# Minibinder substitutions against prefoldin subunit 2

Target, prefoldin subunit 2 from Ascaridoidea: MHLVGQVISSIMSNINKELNEQQEIVEHFQKLREQQQDIAAEITKVDDESREHRRVIDMLKKLPDNKKCYRLIGGTLVEYEVKDVLPTLSDNVKNLEVVMTKLNEQLVAKGKEVNDYKEKHNIRFINEKEVSEMRKDGVGETATTSAAK

Starting binder: SPPPLGLLPADEEGVEEFKEQMRERLKRYFPDMSDEEIERWIEERFKGFKPGDGPLIFNMNEELAELL

Computed backbone of the complex, before any changes:
Amino acid sequence: MHLVGQVISSIMSNINKELNEQQEIVEHFQKLREQQQDIAAEITKVDDESREHRRVIDMLKKLPDNKKCYRLIGGTLVEYEVKDVLPTLSDNVKNLEVVMTKLNEQLVAKGKEVNDYKEKHNIRFINEKEVSEMRKDGVGETATTSAAK
Amino acid sequence: SPPPLGLLPADEEGVEEFKEQMRERLKRYFPDMSDEEIERWIEERFKGFKPGDGPLIFNMNEELAELL
Repeated sequence: MHLVGQVISSIMSNINKELNEQQEIVEHFQKLREQQQDIAAEITKVDDESREHRRVIDMLKKLPDNKKCYRLIGGTLVEYEVKDVLPTLSDNVKNLEVVMTKLNEQLVAKGKEVNDYKEKHNIRFINEKEVSEMRKDGVGETATTSAAK
Repeated sequence: SPPPLGLLPADEEGVEEFKEQMRERLKRYFPDMSDEEIERWIEERFKGFKPGDGPLIFNMNEELAELL
């Protein structure tokens, strides 16, 4: 009597453990991909900022060194001369280039981490057609692991 | 997304263009602000404004930081 209940309970525990481990693998992979996407988005943002700085620098270079220019701070114009603003903007571009270099290194490293995790756990994407067929049978996943080859 | 650094003339015409860009951003990010509230906020922030001759360099996100 109790022996059969113990065997069934053990089997159900092992099935739940394996399902939970597979969920953790897929969730970790998606987290790595999110991190990769976040780094890529930050690169785009830094690149946009760098381009706008260079555009403004190029326009200011066309003006005399002593031409007045202004920055609006809380509704008050603060007066500068072009010669004093250009070095500040140029320093910002140099800093943005350093950030870009570091972000690109992080993107390469994250890309490798994503690929290594994908290969380690044999993860592959399922297209929408395959997912539709699985739903008809009551099974559906967007990313799966498979037994090692 | 909008560029982080902008450039306009610092004369009255350029500052009115800057205010229009600010109104557009306030309406977009704070849809619950009425037009009257937006104008009051802008008017108070530009109290004591004096136009200048030359370019105006600005960062719209820095100017709206109090609300963002």

The target site combines a helical face (Glu49, Glu52, His53, Val56, Met59, Leu60) with strands carrying Cys69, Tyr70, Leu72 and Leu77. The binder's first strand lies against the helix, and its second pairs backbones with target Tyr70.

All structures and binding effects here are computed and would need experimental confirmation. Substituted residues belong to the binder, and the residues they contact to the target.

## Thr4, Phe5, Thr53 and Asn57

The first variant has threonine in place of Pro4, phenylalanine of Leu5, threonine of Asp53 and asparagine of Ile57. The originals touch, respectively, target Glu49 and Glu52, His53 and Val56, Lys67 (a salt bridge), and Leu60 and Tyr70.

Basically, this pushes predicted binding sharply downward. No reliable complex emerges; polar asparagine beside Leu60 is one possible cause.

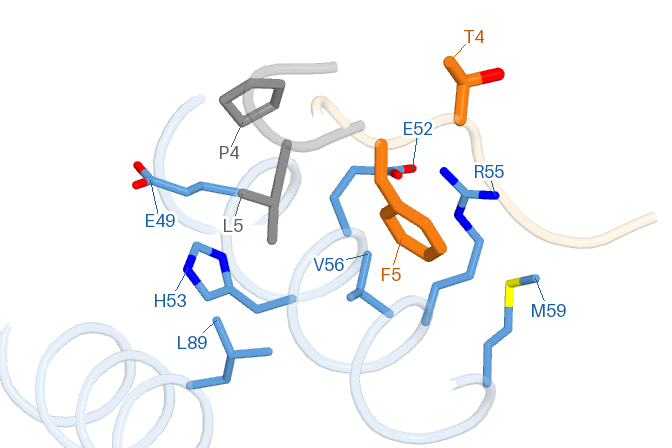
Leu5 to phenylalanine and Pro4 to threonine, overlaid on the earlier pose near target Glu52 and Val56, with old side chains gray, new ones orange and target residues blue. In every panel, a dashed line is a polar contact in that particular model; some don't hold up in repeat predictions, and the text doesn't count them.

## Ala4

Alanine goes in place of Pro4, a loop residue resting against target Glu49 and Glu52.

Once this substitution is made, the modelled interaction is strengthened, giving a new running best. The backbones of binder residues 4 and 5 now hydrogen-bond to Glu52, though the Lys67 salt bridge disappears. Alanine probably helps by supplying the backbone NH that proline lacks.

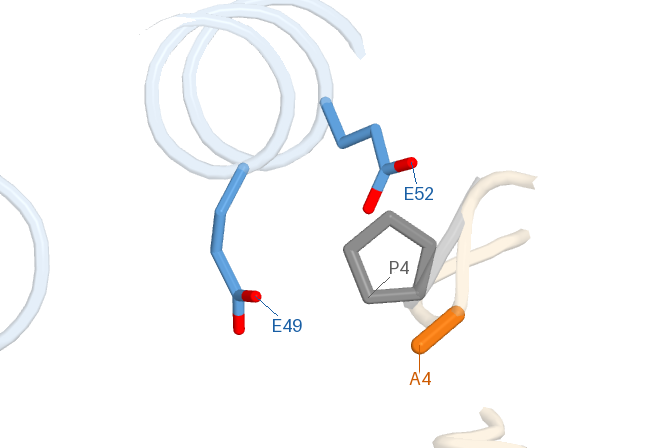
Pro4 to alanine, beside target Glu49 and Glu52.

## Tyr4, Arg7, Tyr48 and Met54

This variant has tyrosine in place of Ala4, arginine of Leu7, tyrosine of Gly48 and methionine of Gly54. Ala4 bonds to target Glu52, Leu7 covers Val56, Met59 and Leu60, and both loop glycines only graze the target.

The model expects binding to fall steeply and cannot place the binder confidently. Charge on a hydrophobic patch or crowded loops could be responsible.

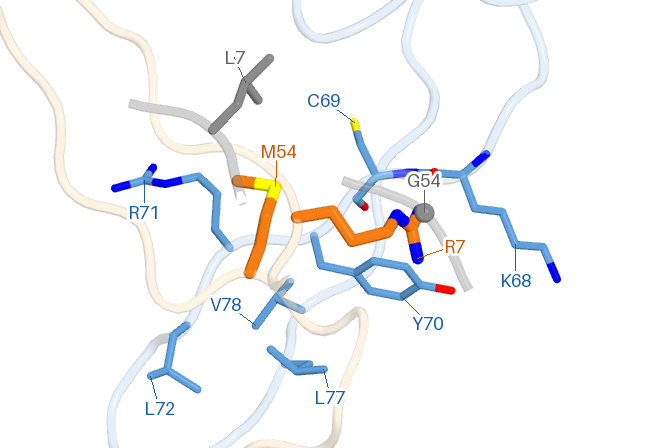
Leu7 to arginine and Gly54 to methionine, overlaid on the earlier pose with target Lys68 through Leu72.

## Leu46, Glu53, Glu56 and Met57

Here leucine is in place of Phe46, glutamate of both Asp53 and Leu56, and methionine of Ile57. Phe46 and Leu56 touch target Leu72, Asp53 and Ile57 bond to Tyr70, and Ile57 also meets Leu60.

In this model, the binder appears much worse at binding, with no dependable pose. Glutamate may suit the largely nonpolar surroundings of position 56 poorly.

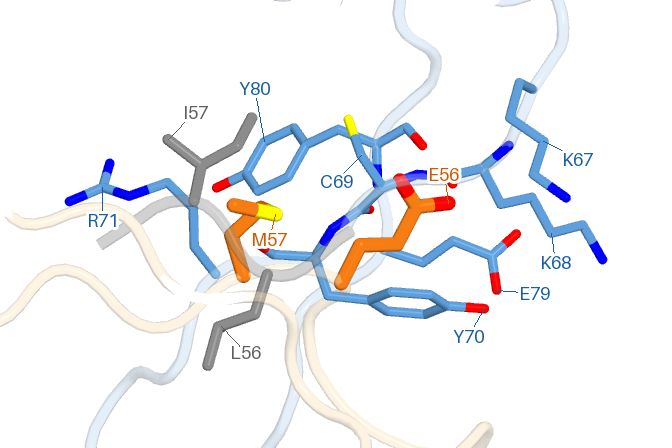
Ile57 to methionine and Leu56 to glutamate, overlaid on the earlier pose near target Cys69, Tyr70 and Arg71.

## Val10, Thr45, Val50 and Tyr51

Valine goes in place of both Ala10 and Lys50, threonine of Arg45 and tyrosine of Pro51. Ala10 touches target Tyr70, helical Arg45 bonds backbones with Gly75, and the other two brush Leu77.

Basically, these push computed binding far downward, leaving the docking uncertain. The contacts single out no cause.

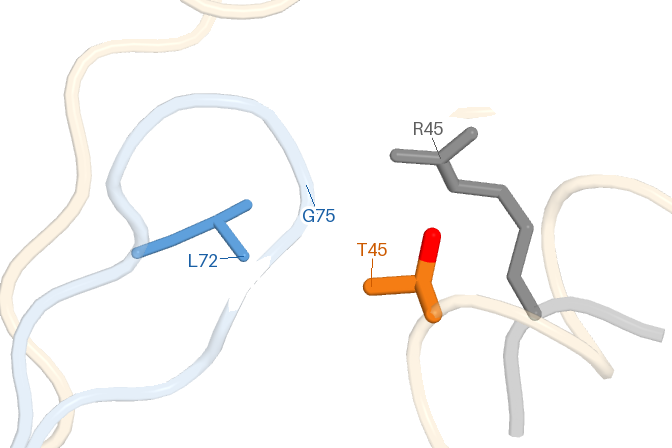
Arg45 to threonine, beside target Leu72 and Gly75.

## Val57

Valine goes in place of Ile57, which contacts target Leu60, Cys69 and Val85 and pairs with Tyr70.

Once it is introduced, the predicted interaction is undermined. The pairing and Leu60 contact survive, but Cys69 and Val85 are lost, suggesting the shorter side chain underfills the pocket in this setting.

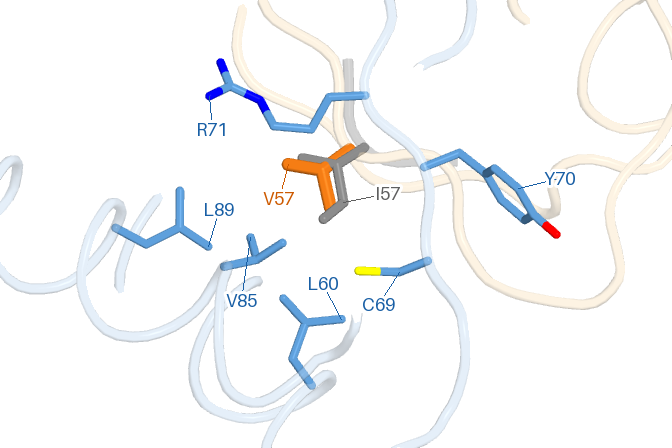
Ile57 to valine, among target Leu60, Cys69 and Val85.

## Arg4, Ala5, Lys6 and Met7

This variant has arginine in place of Ala4, alanine of Leu5, lysine of Gly6 and methionine of Leu7. That stretch runs along the target helix from Glu52 to Leu60.

The model expects binding to fall heavily and finds no convincing arrangement. Reduced packing at position 5 may contribute.

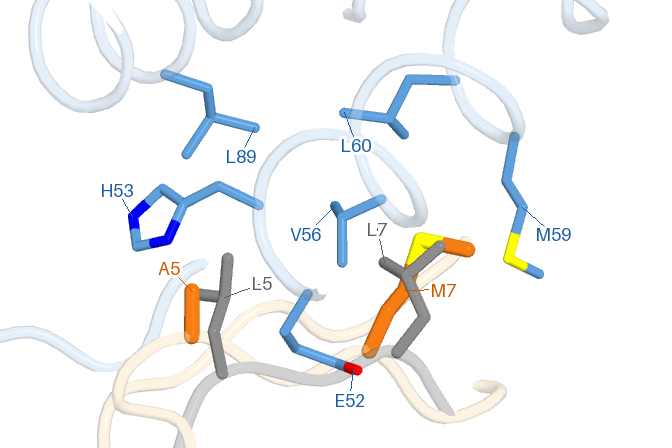
Leu5 to alanine and Leu7 to methionine, along target His53, Val56 and Met59.

## Lys5

Lysine goes in place of Leu5, which lies against target Glu52, His53 and Val56.

In this model, lysine appears to leave the binder far worse at binding. The pose becomes unreliable, suggesting this position needs nonpolar packing despite the nearby glutamates.

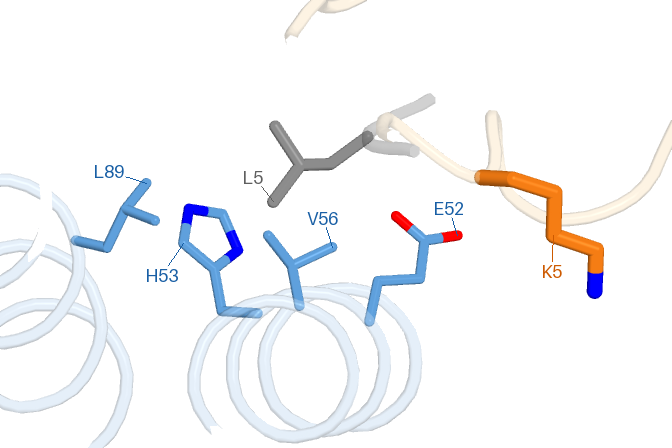
Leu5 to lysine, overlaid on the earlier pose near target Glu52, His53 and Val56.

## Val5

Valine goes in place of Leu5, at the same contact with target Glu52, His53 and Val56.

Basically, valine pushes predicted binding strongly upward, and this becomes the running best. It trades Val56 for Glu49, keeping His53 and the Glu52 hydrogen bond. Its compact, beta-branched shape probably favors the strand and fits the helix surface better.

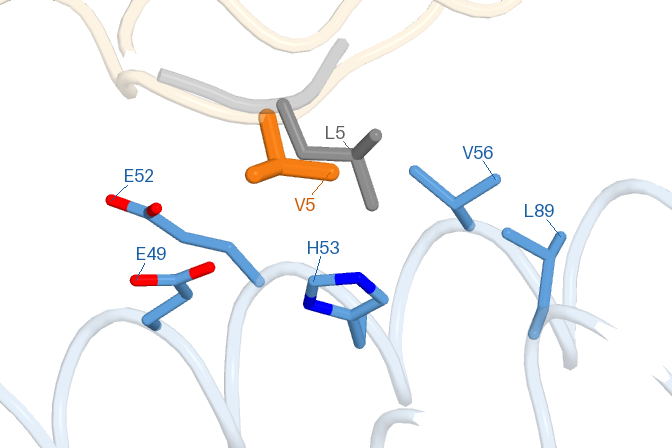
Leu5 to valine, facing target Glu49, Glu52 and His53.

## Asp3, Glu4, His46 and Trp49

Here aspartate is in place of Pro3, glutamate of Ala4, histidine of Phe46 and tryptophan of Phe49. The first two meet target Glu52, while the phenylalanines cover Leu72, Gly75 and Leu77.

Once these are made, the modelled interaction is severely undermined, with no trustworthy pose. Repulsion between the new acids and Glu52 is one candidate explanation.

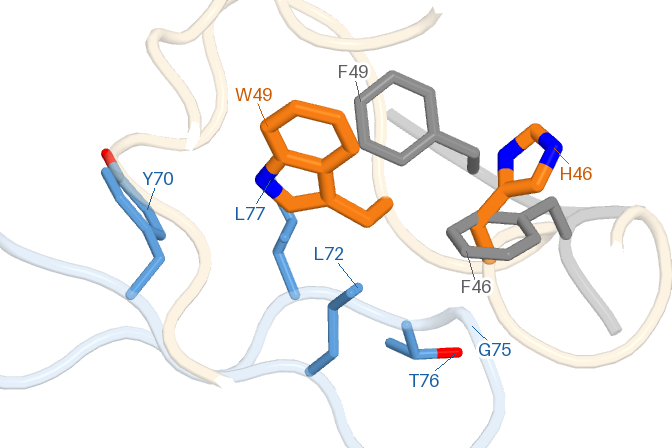
Phe49 to tryptophan and Phe46 to histidine, overlaid on the earlier pose near target Leu72 and Leu77.

## Val55

Valine goes in place of Pro55, a second-strand residue that touches target Cys69 and pairs with Tyr70.

The model expects binding to hold, so the running best stands. Valine adds Leu63 packing and a backbone bond to Lys68, plausibly through its free NH. Losses elsewhere, including binder Leu7 against target Val56, may offset this.

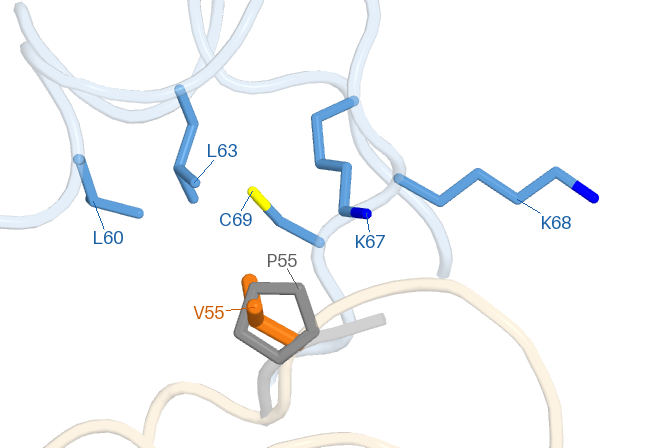
Pro55 to valine, near target Leu63, Lys68 and Cys69.

## Arg4, Ser51, Glu53 and Phe57

This variant has arginine in place of Ala4, serine of Pro51, glutamate of Asp53 and phenylalanine of Ile57. The originals contact, respectively, target Glu52, Leu77 (faintly), Tyr70, and the pocket around Leu60 and Cys69.

In this model, the binder appears far worse at binding. The first three positions keep their contacts, while Phe57 leaves Leu60, Cys69 and Val85 for Val56 and Leu89. The ring may be too bulky, though it is not tested alone.

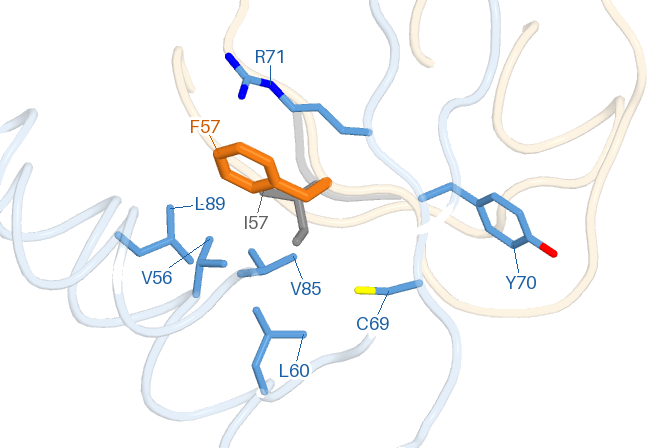
Ile57 to phenylalanine, among target Val56, Leu60, Cys69 and Leu89.

## Tyr46, Lys51, Ile53 and Leu63

Tyrosine goes in place of Phe46, lysine of Pro51, isoleucine of Asp53 and leucine of Glu63. Phe46 and Glu63 touch target Leu72, Pro51 skims Leu77, and Asp53 bonds to Tyr70.

Basically, this pushes expected binding far downward. The placement is uncertain, and the contacts do not explain why.

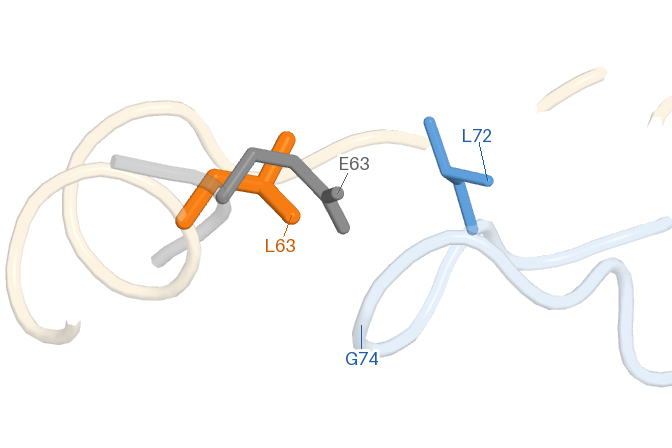
Glu63 to leucine, beside target Leu72 and Gly74.

## Ile56

Isoleucine goes in place of Leu56, which lies across target Tyr70, Arg71 and Leu72.

Once this change is made, the computed interaction is weakened. Isoleucine packs only against Leu77, so branching nearer the backbone probably draws it off the paired strand.

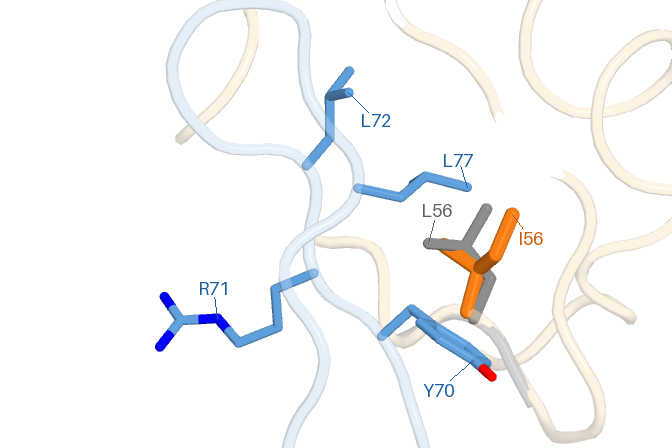
Leu56 to isoleucine, near target Tyr70, Leu72 and Leu77.

## Lys3, Met7, Ser18 and Pro52

Here lysine is in place of Pro3, methionine of Leu7, serine of Phe18 and proline of Gly52. The originals touch, respectively, target Glu52, the patch around Met59, Leu72 and, lightly, Tyr70 and Leu77.

The model expects binding to fall sharply, with no settled pose. Removing the ring from the binder's first helix or stiffening its loop could contribute.

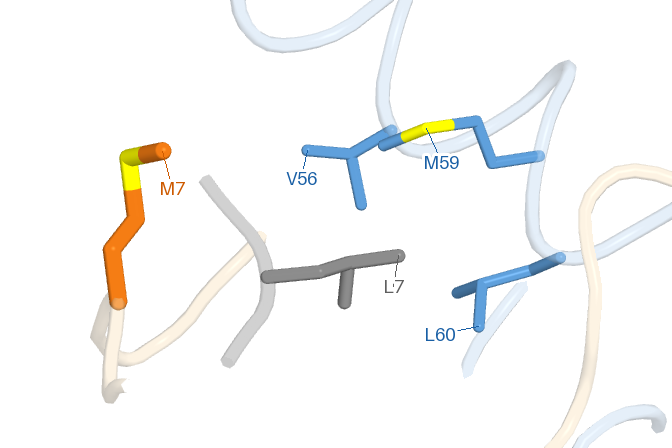
Leu7 to methionine, overlaid on the earlier pose with target Val56, Met59 and Leu60.

## Asn5

Asparagine goes in place of Val5, which sits against target Glu49, Glu52 and His53.

In this model, asparagine appears to leave the binder much worse at binding. No credible pose remains. Since asparagine is close to valine in size, polarity and weak strand preference are likely causes.

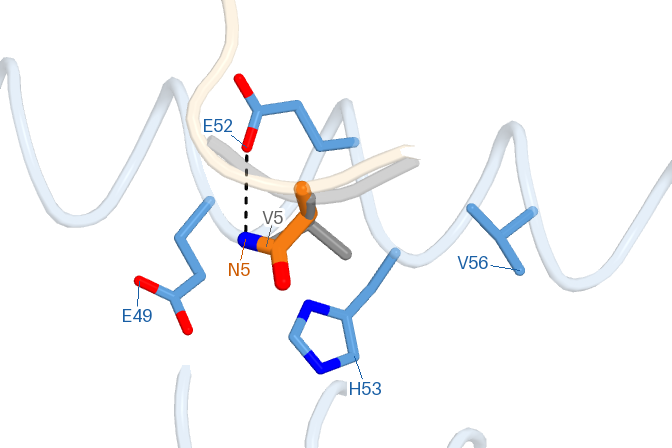
Val5 to asparagine, facing target Glu49, Glu52 and His53.

## Ile21, Val55, Ile56 and Val57

This variant has isoleucine in place of both Gln21 and Leu56, and valine of both Pro55 and Ile57. Helical Gln21 makes no lasting target contact; the others line the target's Cys69–Leu72 strand.

Basically, the combination pushes predicted binding upward and becomes the running best. Val55 adds Leu63 and the Lys68 backbone bond, while Val57 reaches target Val56, Leu60, Cys69 and Leu89. Ile56 makes only glancing contact, and Ile21 still has no steady partner.

Individually, Val55 is neutral, and Ile56 and Val57 are unfavorable, the latter in an earlier background. The strand may repack cooperatively, or Ile21 may help the fold; no single substitution can be credited.

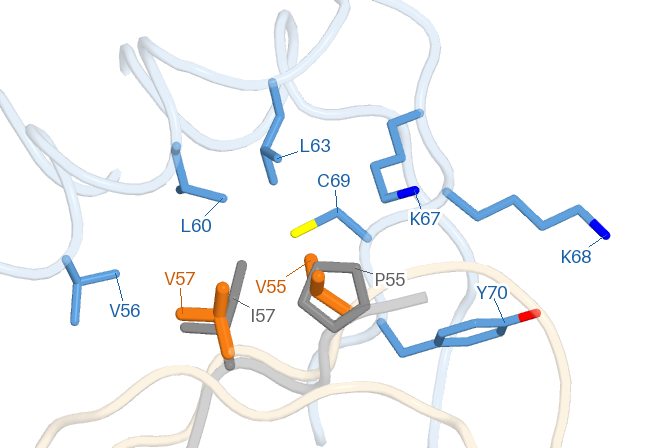
Ile57 and Pro55 to valine, among target Leu60, Leu63, Cys69 and Tyr70.

## What the predictions favor

The best design overall carries Ala4, Val5, Ile21, Val55, Ile56 and Val57. It has a confidently modelled interface and is predicted to bind far better than the start.

Final binder: SPPAVGLLPADEEGVEEFKEIMRERLKRYFPDMSDEEIERWIEERFKGFKPGDGVIVFNMNEELAELL

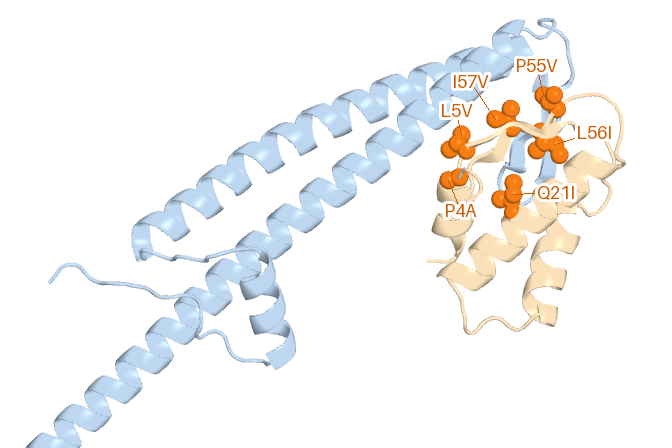
The whole final complex, with the target pale blue, the binder pale orange and substituted side chains as orange spheres.

Along the target helix, the predictions favor a free backbone NH at binder position 4 for Glu52, and compact, nonpolar valine at position 5. Binder Leu7 covers target Val56, Met59 and Leu60.

Along the target strand, they favor backbone pairing with Lys68 and Tyr70, with aliphatic side chains at binder positions 55 and 57 filling the adjoining pocket. Binder Phe18, Phe46 and Phe49 cover target Leu72 and Leu77, though none is tested alone.

The predictions argue against proline at position 4, lysine or asparagine at 5, and adopting Ile56 or Val57 singly. Added charge at hydrophobic contacts and an aromatic ring at 57 also look risky, but that evidence comes only from combined substitutions.